Student: The target is a bacterial beta-barrel assembly-enhancing protease, possibly just one domain of it.

Its sequence: MSESTRRQKLEQMLAQEPDDPFLQYALAIECAAQGDTPTALDWFEKLTREHPDYIPAYYQYGKLLLQLGHQREAEQVLQRGIREAHRAGELHAAEEMEALLTGLA

The starting nanobody: EVQLVESGGGLVQAGGSLRLSCAASGSILDRLSLRWYRQAPGKQRELVASIEDFSYTKYVDSVKGRFTISRDNAENTLYLQMNSLKPEDTAVYYCWDFDLSEDLGRYWGQGTQVTVSS

This is the structural model for those sequences.
């Protein structure tokens, strides 16, 4: 399956289940892999706003922002992710995001 | 093509426990989502539990606190620990996986029957 076909299929799947945080996450990752960074960032922003308890999104969103050199935005996203991970008892996820912030990763 | 084989089902009395296994024919290390679904006679297939990236888990409300999903990447196996079973848990249980490979990796196993007697 080509990259454009894979993205189209993910978009069709999401159209059938538009509130599925996993499908939003998968589409964001696919967009980033294709180099469509603006679309990937838009999906990550929407995902964290609409599904604040979907912890994996904060890590990937923050990591992408760091890769782009958007340090202030990345810090804000990762700090929010750390708070959400602690609220949910996801201590290992919180440690992973803390490592990204300190550059120890 | 990855093959999924469910096992561990059976007949159990209400309040009992079962552990389901889903053995994959290939690596599950890079799967974005691994899931258990179930289907009771005459009903639509429903999501029971998922384990996602960073071991983030989700459960349908009716099984929260009773079921635990887990994965063993070295053995390429997905598990569902089912405790405090109720007659309404009676169903065929299926495992399911997803990755961003060219095929998207959306495979269903053949299922394993769980029957909970009152």
């Amino acid at each position: 399956m080509s990259e454009s076909t894979r993205r189209q299929k993910l978009e069709q799947m999401l159209a059938q289940e538009p509130d599925d945080p996993f499908l939003q996450y998968a589409l964001a990752i696919e967009c980033a892999a294709q180099g469509d960074t603006p679309t990937a960032l838009d999906w990550f922003e929407k995902l964290t706003r609409e599904h604040p308890d979907y912890i994996p999104a904060y890590y990937q969103y923050g990591k992408l922002l760091l890769q782009l050199g958007h340090q202030r935005e990345a810090e804000q996203v990762l700090q929010r992710g750390i708070r959400e991970a602690h609220r949910a008892g996801e201590l290992h996820a919180a440690e992973e995001m803390e490592a990204l912030l300190t550059g120890l990763a | 093509e990855v093959q999924l084989v469910e096992s561990g089902g059976g007949l159990v009395q209400a309040g009992g426990s079962l552990r389901l296994s889903c053995a994959a024919s290939g690596s599950i290390l890079d799967r974005l989502s691994l899931r258990w679904y179930r289907q009771a006679p005459g009903k639509q297939r429903e999501l029971v539990a998922s384990i996602e990236d960073f071991s983030y888990t989700k459960y349908v409300d009716s099984v929260k606190g009773r079921f635990t999903i887990s994965r063993d990447n070295a053995e390429n196996t997905l598990y569902l620990q089912m405790n405090s079973l109720k007659p309404e848990d009676t169903a065929v249980y299926y495992c399911w996986d997803f990755d961003l490979s060219e095929d998207l990796g959306r495979y269903w196993g053949q299922g394993t029957q769980v029957t909970v007697s009152s």

What is the site like?

Tutor: It is mostly helical, mixing hydrophobic and charged side chains. Every structure and outcome here is computed, and none is measured. Numbering runs sequentially along each chain, without an antibody scheme.

Student: What's the verdict on the first step, E52D in the binder's CDR2?

Tutor: Unfavorable: predicted binding is weaker. E52 packs against and hydrogen-bonds to target Y54, while the variant has no reliable placement. Aspartate keeps the charge but is one carbon shorter, so reach probably matters.

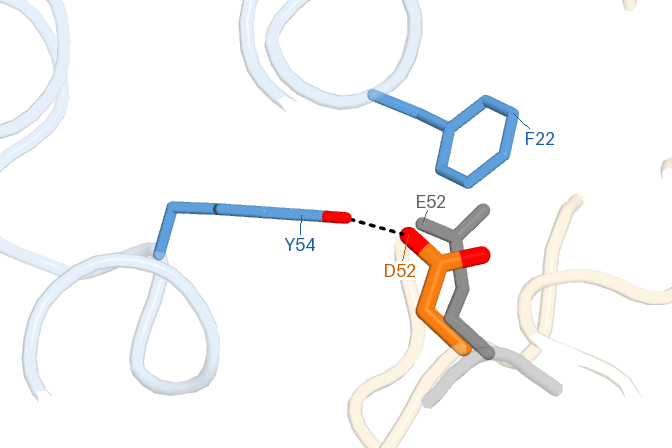
E52D near target F22 and Y54, with the old side chain gray, the new one orange and target residues blue. Dashes in these pictures mark polar contacts in a single prediction; a bond that most other predictions lack is treated as absent in the text.

Student: Is binding gained or reduced with Y56K plus S101G?

Tutor: Greatly reduced, in the prediction. Binder Y56 lies against target I55 and P56 and hydrogen-bonds to the backbone of target D53, while S101 in CDR3 only grazes target R6. The variant's position is uncertain. Losing the ring is a plausible cause, but neither swap is isolated.

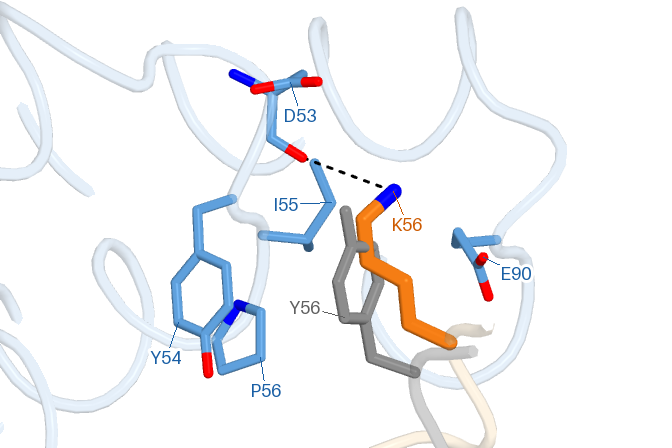
Y56K near target D53, I55 and P56.

Student: Should I worry about F54E?

Tutor: Yes, binding is predicted to worsen. F54 in CDR2 rests on target P56 and Y59, and with glutamate no convincing complex emerges. A charge likely suits those rings poorly.

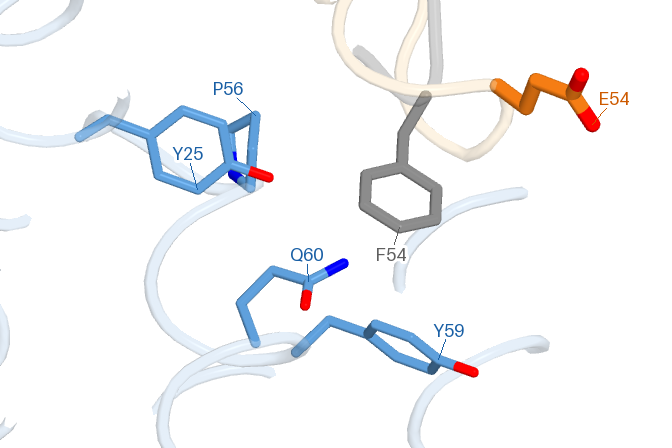
F54E near target P56 and Y59.

Student: How does binding shift, if at all, with F54G?

Tutor: The prediction shifts sharply downward. Glycine leaves no side chain to cover target P56 and Y59, and the binder finds no clear position. Added loop flexibility may also contribute.

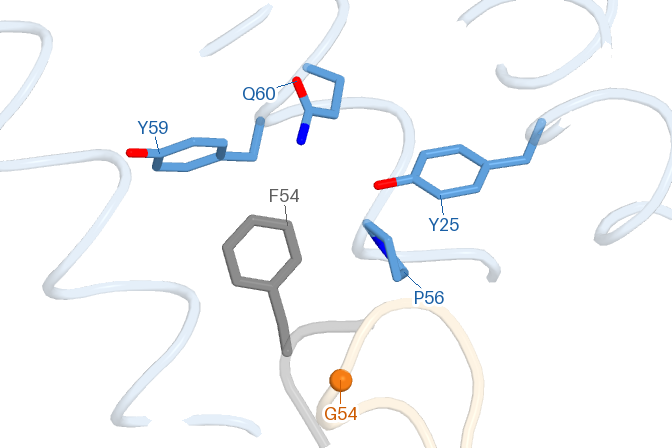
F54G laid onto the earlier design's pose, near target P56 and Y59.

Student: If the current lead, still the starting design, acquires F98L, which way does binding move?

Tutor: Far downward, the prediction says. F98 in CDR3 sits against target L10, M13 and F22, and the variant cannot be placed confidently. Leucine is also hydrophobic, so this patch seems to need the ring's size or flatness.

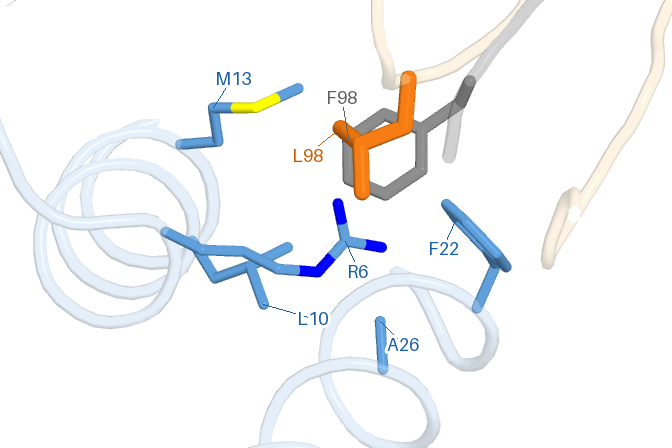
F98L near target L10, M13 and F22.

Student: What's the verdict on K58R?

Tutor: Favorable: predicted binding is stronger, and this becomes the current lead. K58 in CDR2 has no consistent partner, whereas arginine forms a salt bridge with target D20 and lies against target P21 and Y54. Its broad, flat tip may allow both. Elsewhere, binder R35 also pairs with target D20, and binder W96 meets target M13.

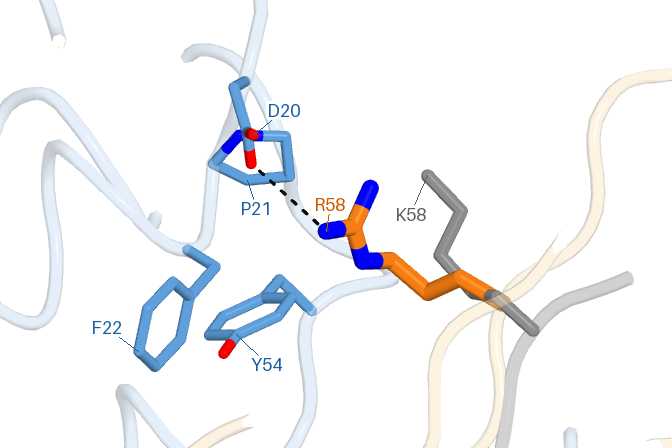
K58R near target D20, P21 and Y54.

Student: Is binding gained or reduced with R106V?

Tutor: Gained, as modelled, so the swap stays. In the current lead, R106 in CDR3 has no lasting contact, while valine nestles against target M13, plausibly a better nonpolar match. That comes despite losing binder W96's contact with M13 and a hydrogen bond from binder E102's backbone to target K9.

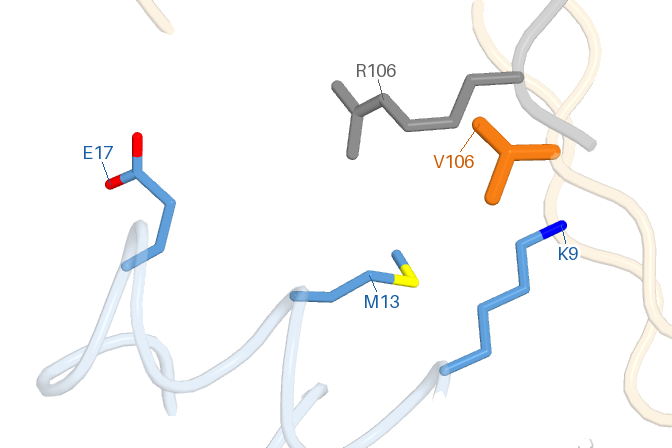
R106V near target K9, M13 and E17.

Student: Is Y56W cause for concern?

Tutor: Yes, expected binding drops. Tryptophan keeps tyrosine's packing against target Y54, I55, P56 and E90, but loses the hydrogen bond to target D53's backbone. Binder F54 also loses target E96. A larger ring apparently cannot replace a well-placed hydrogen bond.

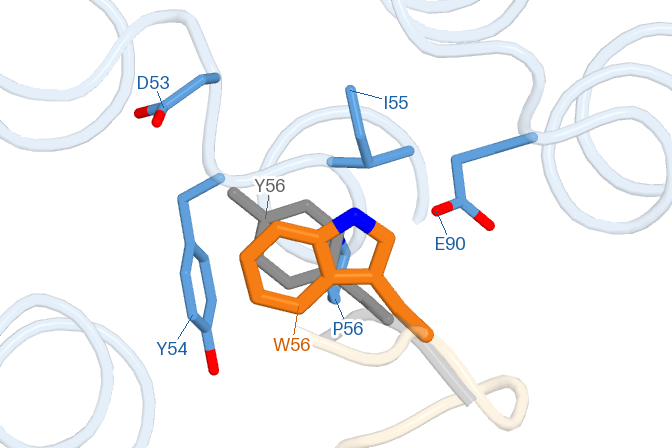
Y56W near target D53, Y54, I55, P56 and E90.

Student: How does binding shift with L32I plus S101G?

Tutor: Upward in the prediction, and both carry forward. In CDR1, L32 touches target F22, while isoleucine reaches target Y25 too. Binder position 101 still only brushes target R6, but the backbones of its neighbors L100 and E102 now hydrogen-bond to that arginine, and binder L104 gains target L10. Glycine may let CDR3 settle closer, though the credit cannot be divided.

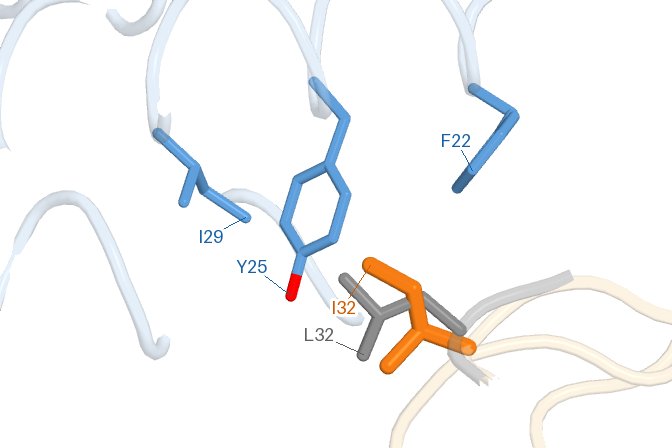
L32I near target F22, Y25 and I29.

Student: Suppose the current lead acquires I32F and L104R. Where does binding go?

Tutor: Steeply down, as computed. Binder F32 keeps target F22 but loses Y25. L104 in CDR3 packs against target M1, R6, K9 and L10, with a backbone hydrogen bond to K9, whereas arginine merely skims K9. Repulsion between positive charges is plausible, but either swap could hurt.

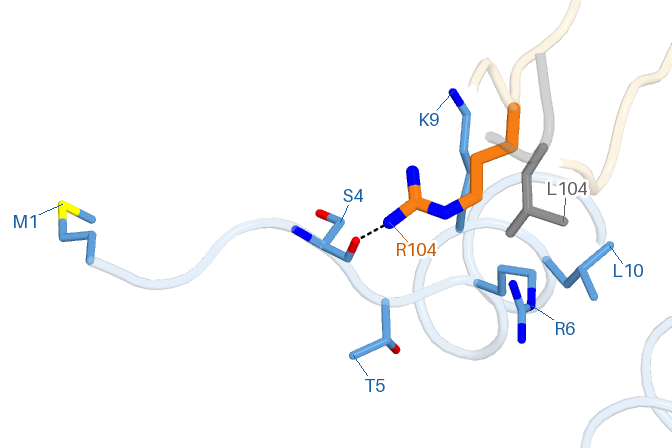
L104R near target M1, R6, K9 and L10.

Student: And the verdict on L104F?

Tutor: Unfavorable: modelled binding weakens. The ring touches the same four target residues, but the backbone bond to target K9 disappears, as does binder E102's to target R6. Target F22 gains binder W96 and loses binder E52. The extra bulk may displace the loop's backbone.

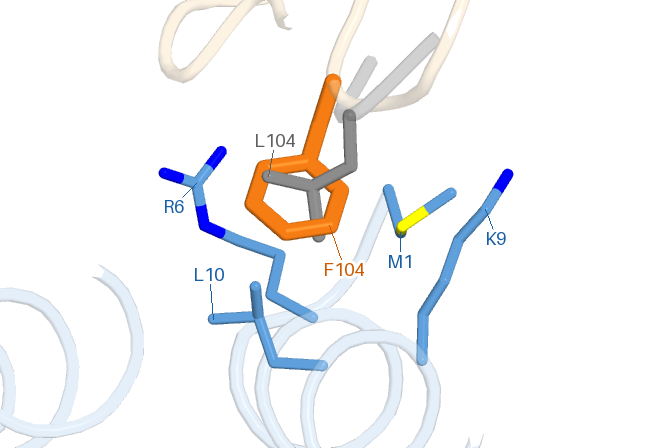
L104F near target M1, R6, K9 and L10.

Student: Is binding gained or reduced with E52P plus R58K?

Tutor: Predicted binding is much reduced. Binder E52 touches target F22 and hydrogen-bonds to target Y54, while binder R58 pairs with target D20. The variant has no dependable pose. Proline cannot make that hydrogen bond, and lysine reverses an earlier gain, so both may contribute.

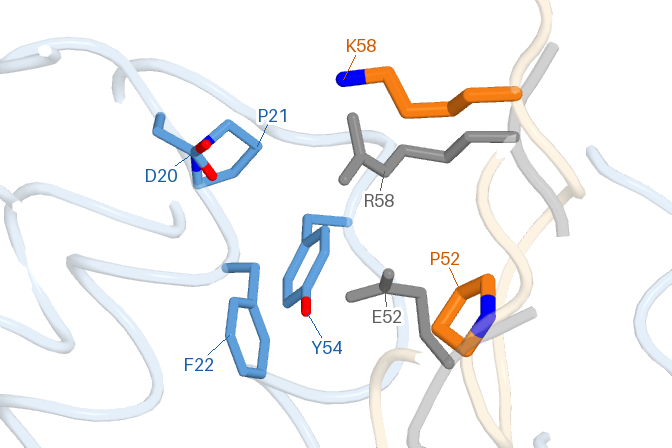
R58K and E52P near target D20, P21, F22 and Y54.

Student: Should I worry about F54Y with L104Y?

Tutor: Yes, a large loss is predicted. Tyrosine at binder position 54 keeps target P56 and Y59 and hydrogen-bonds to target Q60, but gives up A93 and E96. At binder position 104, tyrosine loses target K9 entirely, and the changes elsewhere match those with L104F. One new hydrogen bond apparently cannot repay the combined losses.

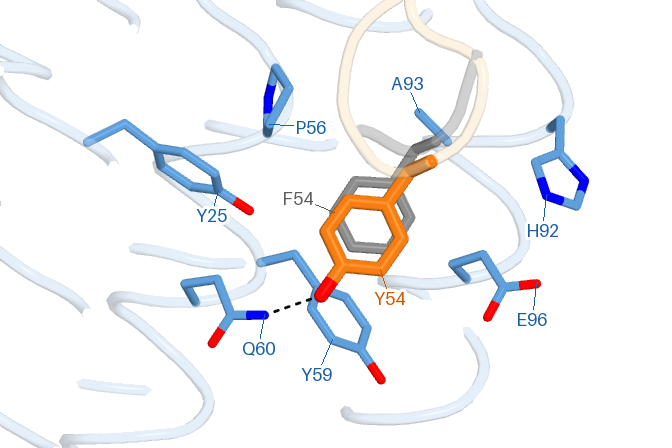
F54Y near target P56, Y59, Q60, A93 and E96.

Student: How does binding shift with F54Q and R58W?

Tutor: Far downward, as modelled. No trustworthy arrangement appears. Glutamine removes the ring lying on target P56, Y59, A93 and E96, and tryptophan cannot form a salt bridge with target D20. Either could be responsible.

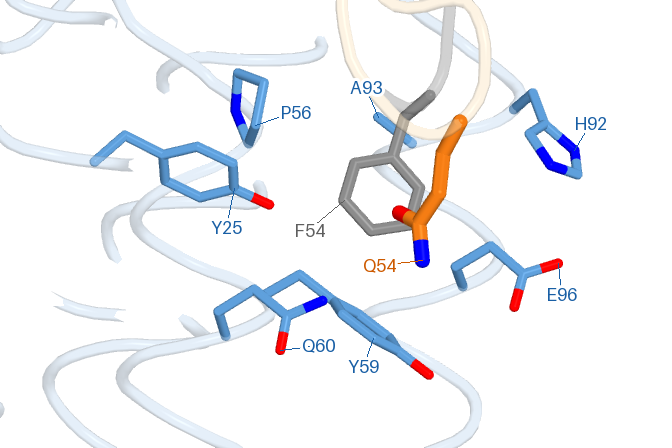
F54Q near target P56, Y59, A93 and E96.

Student: If the current lead takes R35G and T57V, which way does binding move?

Tutor: A steep fall is expected. R35 in CDR1 pairs with target D20, while T57 in CDR2 hardly reaches target E90. The variant's placement is unresolved. Removing the salt bridge seems the likelier cause, though this step cannot show that.

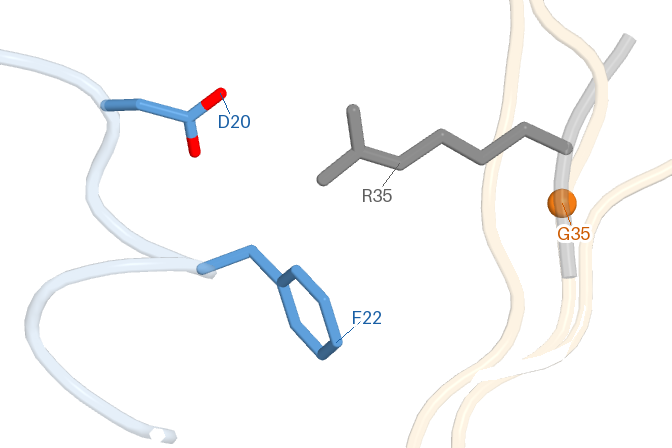
R35G near target D20 and F22.

Student: What's the verdict on I32V with Y56G?

Tutor: Very unfavorable for predicted binding. Valine shortens the side chain touching target F22 and Y25, and glycine removes both the ring and its hydrogen bond to target D53's backbone. The binder has no settled position, perhaps because too much packing is gone.

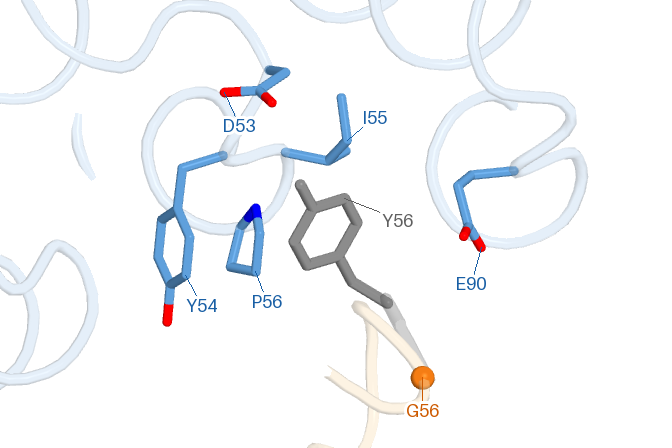
Y56G near target D53, Y54, I55, P56 and E90.

Student: Is binding gained or reduced with F54G, now on the current lead?

Tutor: Heavily reduced in the prediction, again. Binder F54 now covers target A93 and E96 as well as P56 and Y59, and without it the pose is uncertain. The gains elsewhere do not appear to make this ring dispensable.

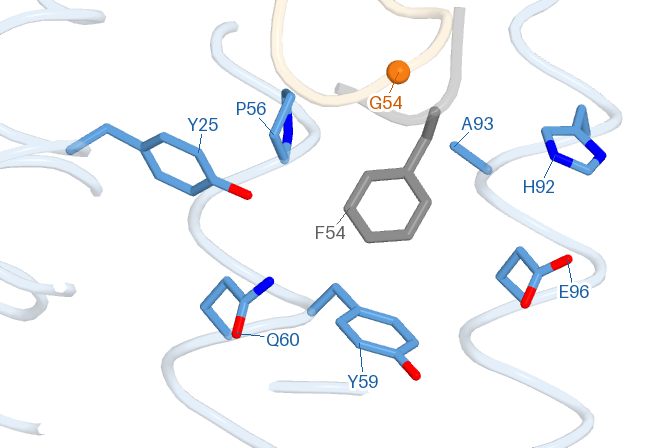
F54G laid onto the earlier design's pose, near target P56, Y59, A93 and E96.

Student: Should S55Q with Y56H worry me?

Tutor: No, the pair is predicted to enhance binding, and both are kept. Binder S55 scarcely meets target E90, whereas glutamine rests against target H92. Histidine preserves tyrosine's packing and its bond to target D53's backbone, and adds a hydrogen bond to E90, plausibly because its ring has two nitrogens. Binder T57's backbone also bonds to E90, while binder E52 loses target F22. The gain belongs to the two swaps together.

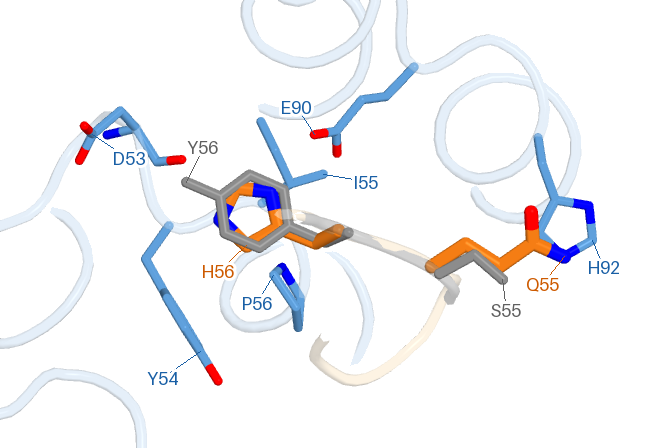
Y56H and S55Q near target D53, E90 and H92.

Student: How does binding shift with F98W?

Tutor: Computed binding falls sharply. Tryptophan keeps target M13 and F22 but trades L10 for L23. Binder L100 gains target F22, yet binder F54, E102 and L104 lose their links to target A93, R6 and M1, respectively. Since leucine also fares badly, this patch seems fitted to phenylalanine.

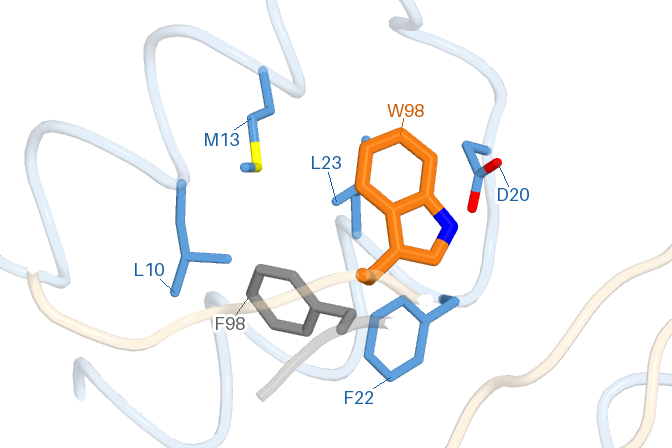
F98W near target L10, M13, F22 and L23.

Student: Which design is best overall?

Tutor: The one carrying L32I, S55Q, Y56H, K58R, S101G and R106V. It is predicted to bind far better than the start, with a confidently modelled interface.

Its sequence: EVQLVESGGGLVQAGGSLRLSCAASGSILDRISLRWYRQAPGKQRELVASIEDFQHTRYVDSVKGRFTISRDNAENTLYLQMNSLKPEDTAVYYCWDFDLGEDLGVYWGQGTQVTVSS

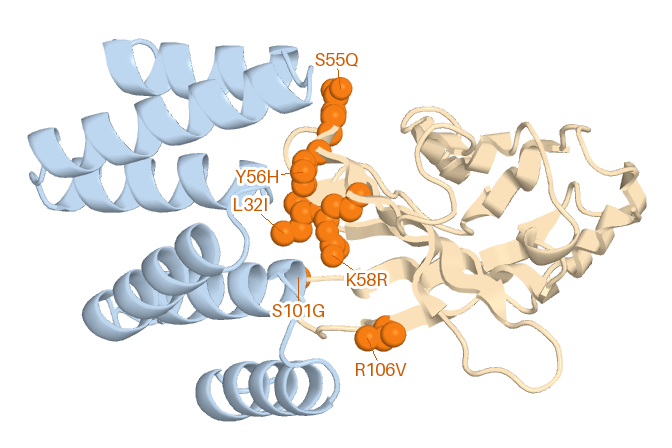
The final complex, with the target pale blue, the binder pale orange and side chains that differ from the start as orange spheres.

Student: So what does this target want from a binder?

Tutor: The predictions favor two phenylalanines: binder F54 against target P56 and Y59, and binder F98 against target L10, M13 and F22. Around them they favor aliphatic side chains, with binder I32 on target F22 and Y25, binder V106 on target M13, and binder L104 beside target R6 and K9, where a CDR3 containing G101 makes backbone hydrogen bonds.

Among polar contacts, they favor binder E52 reaching target Y54, and a hydrogen-bonding ring at binder position 56, best seen as histidine alongside Q55. They also favor binder arginines 35 and 58 near target D20, although only R35 retains its salt bridge in the final complex.

They argue against shortening E52, replacing either phenylalanine, removing or enlarging the ring at 56, and putting an aromatic side chain, or probably a positive charge, at 104.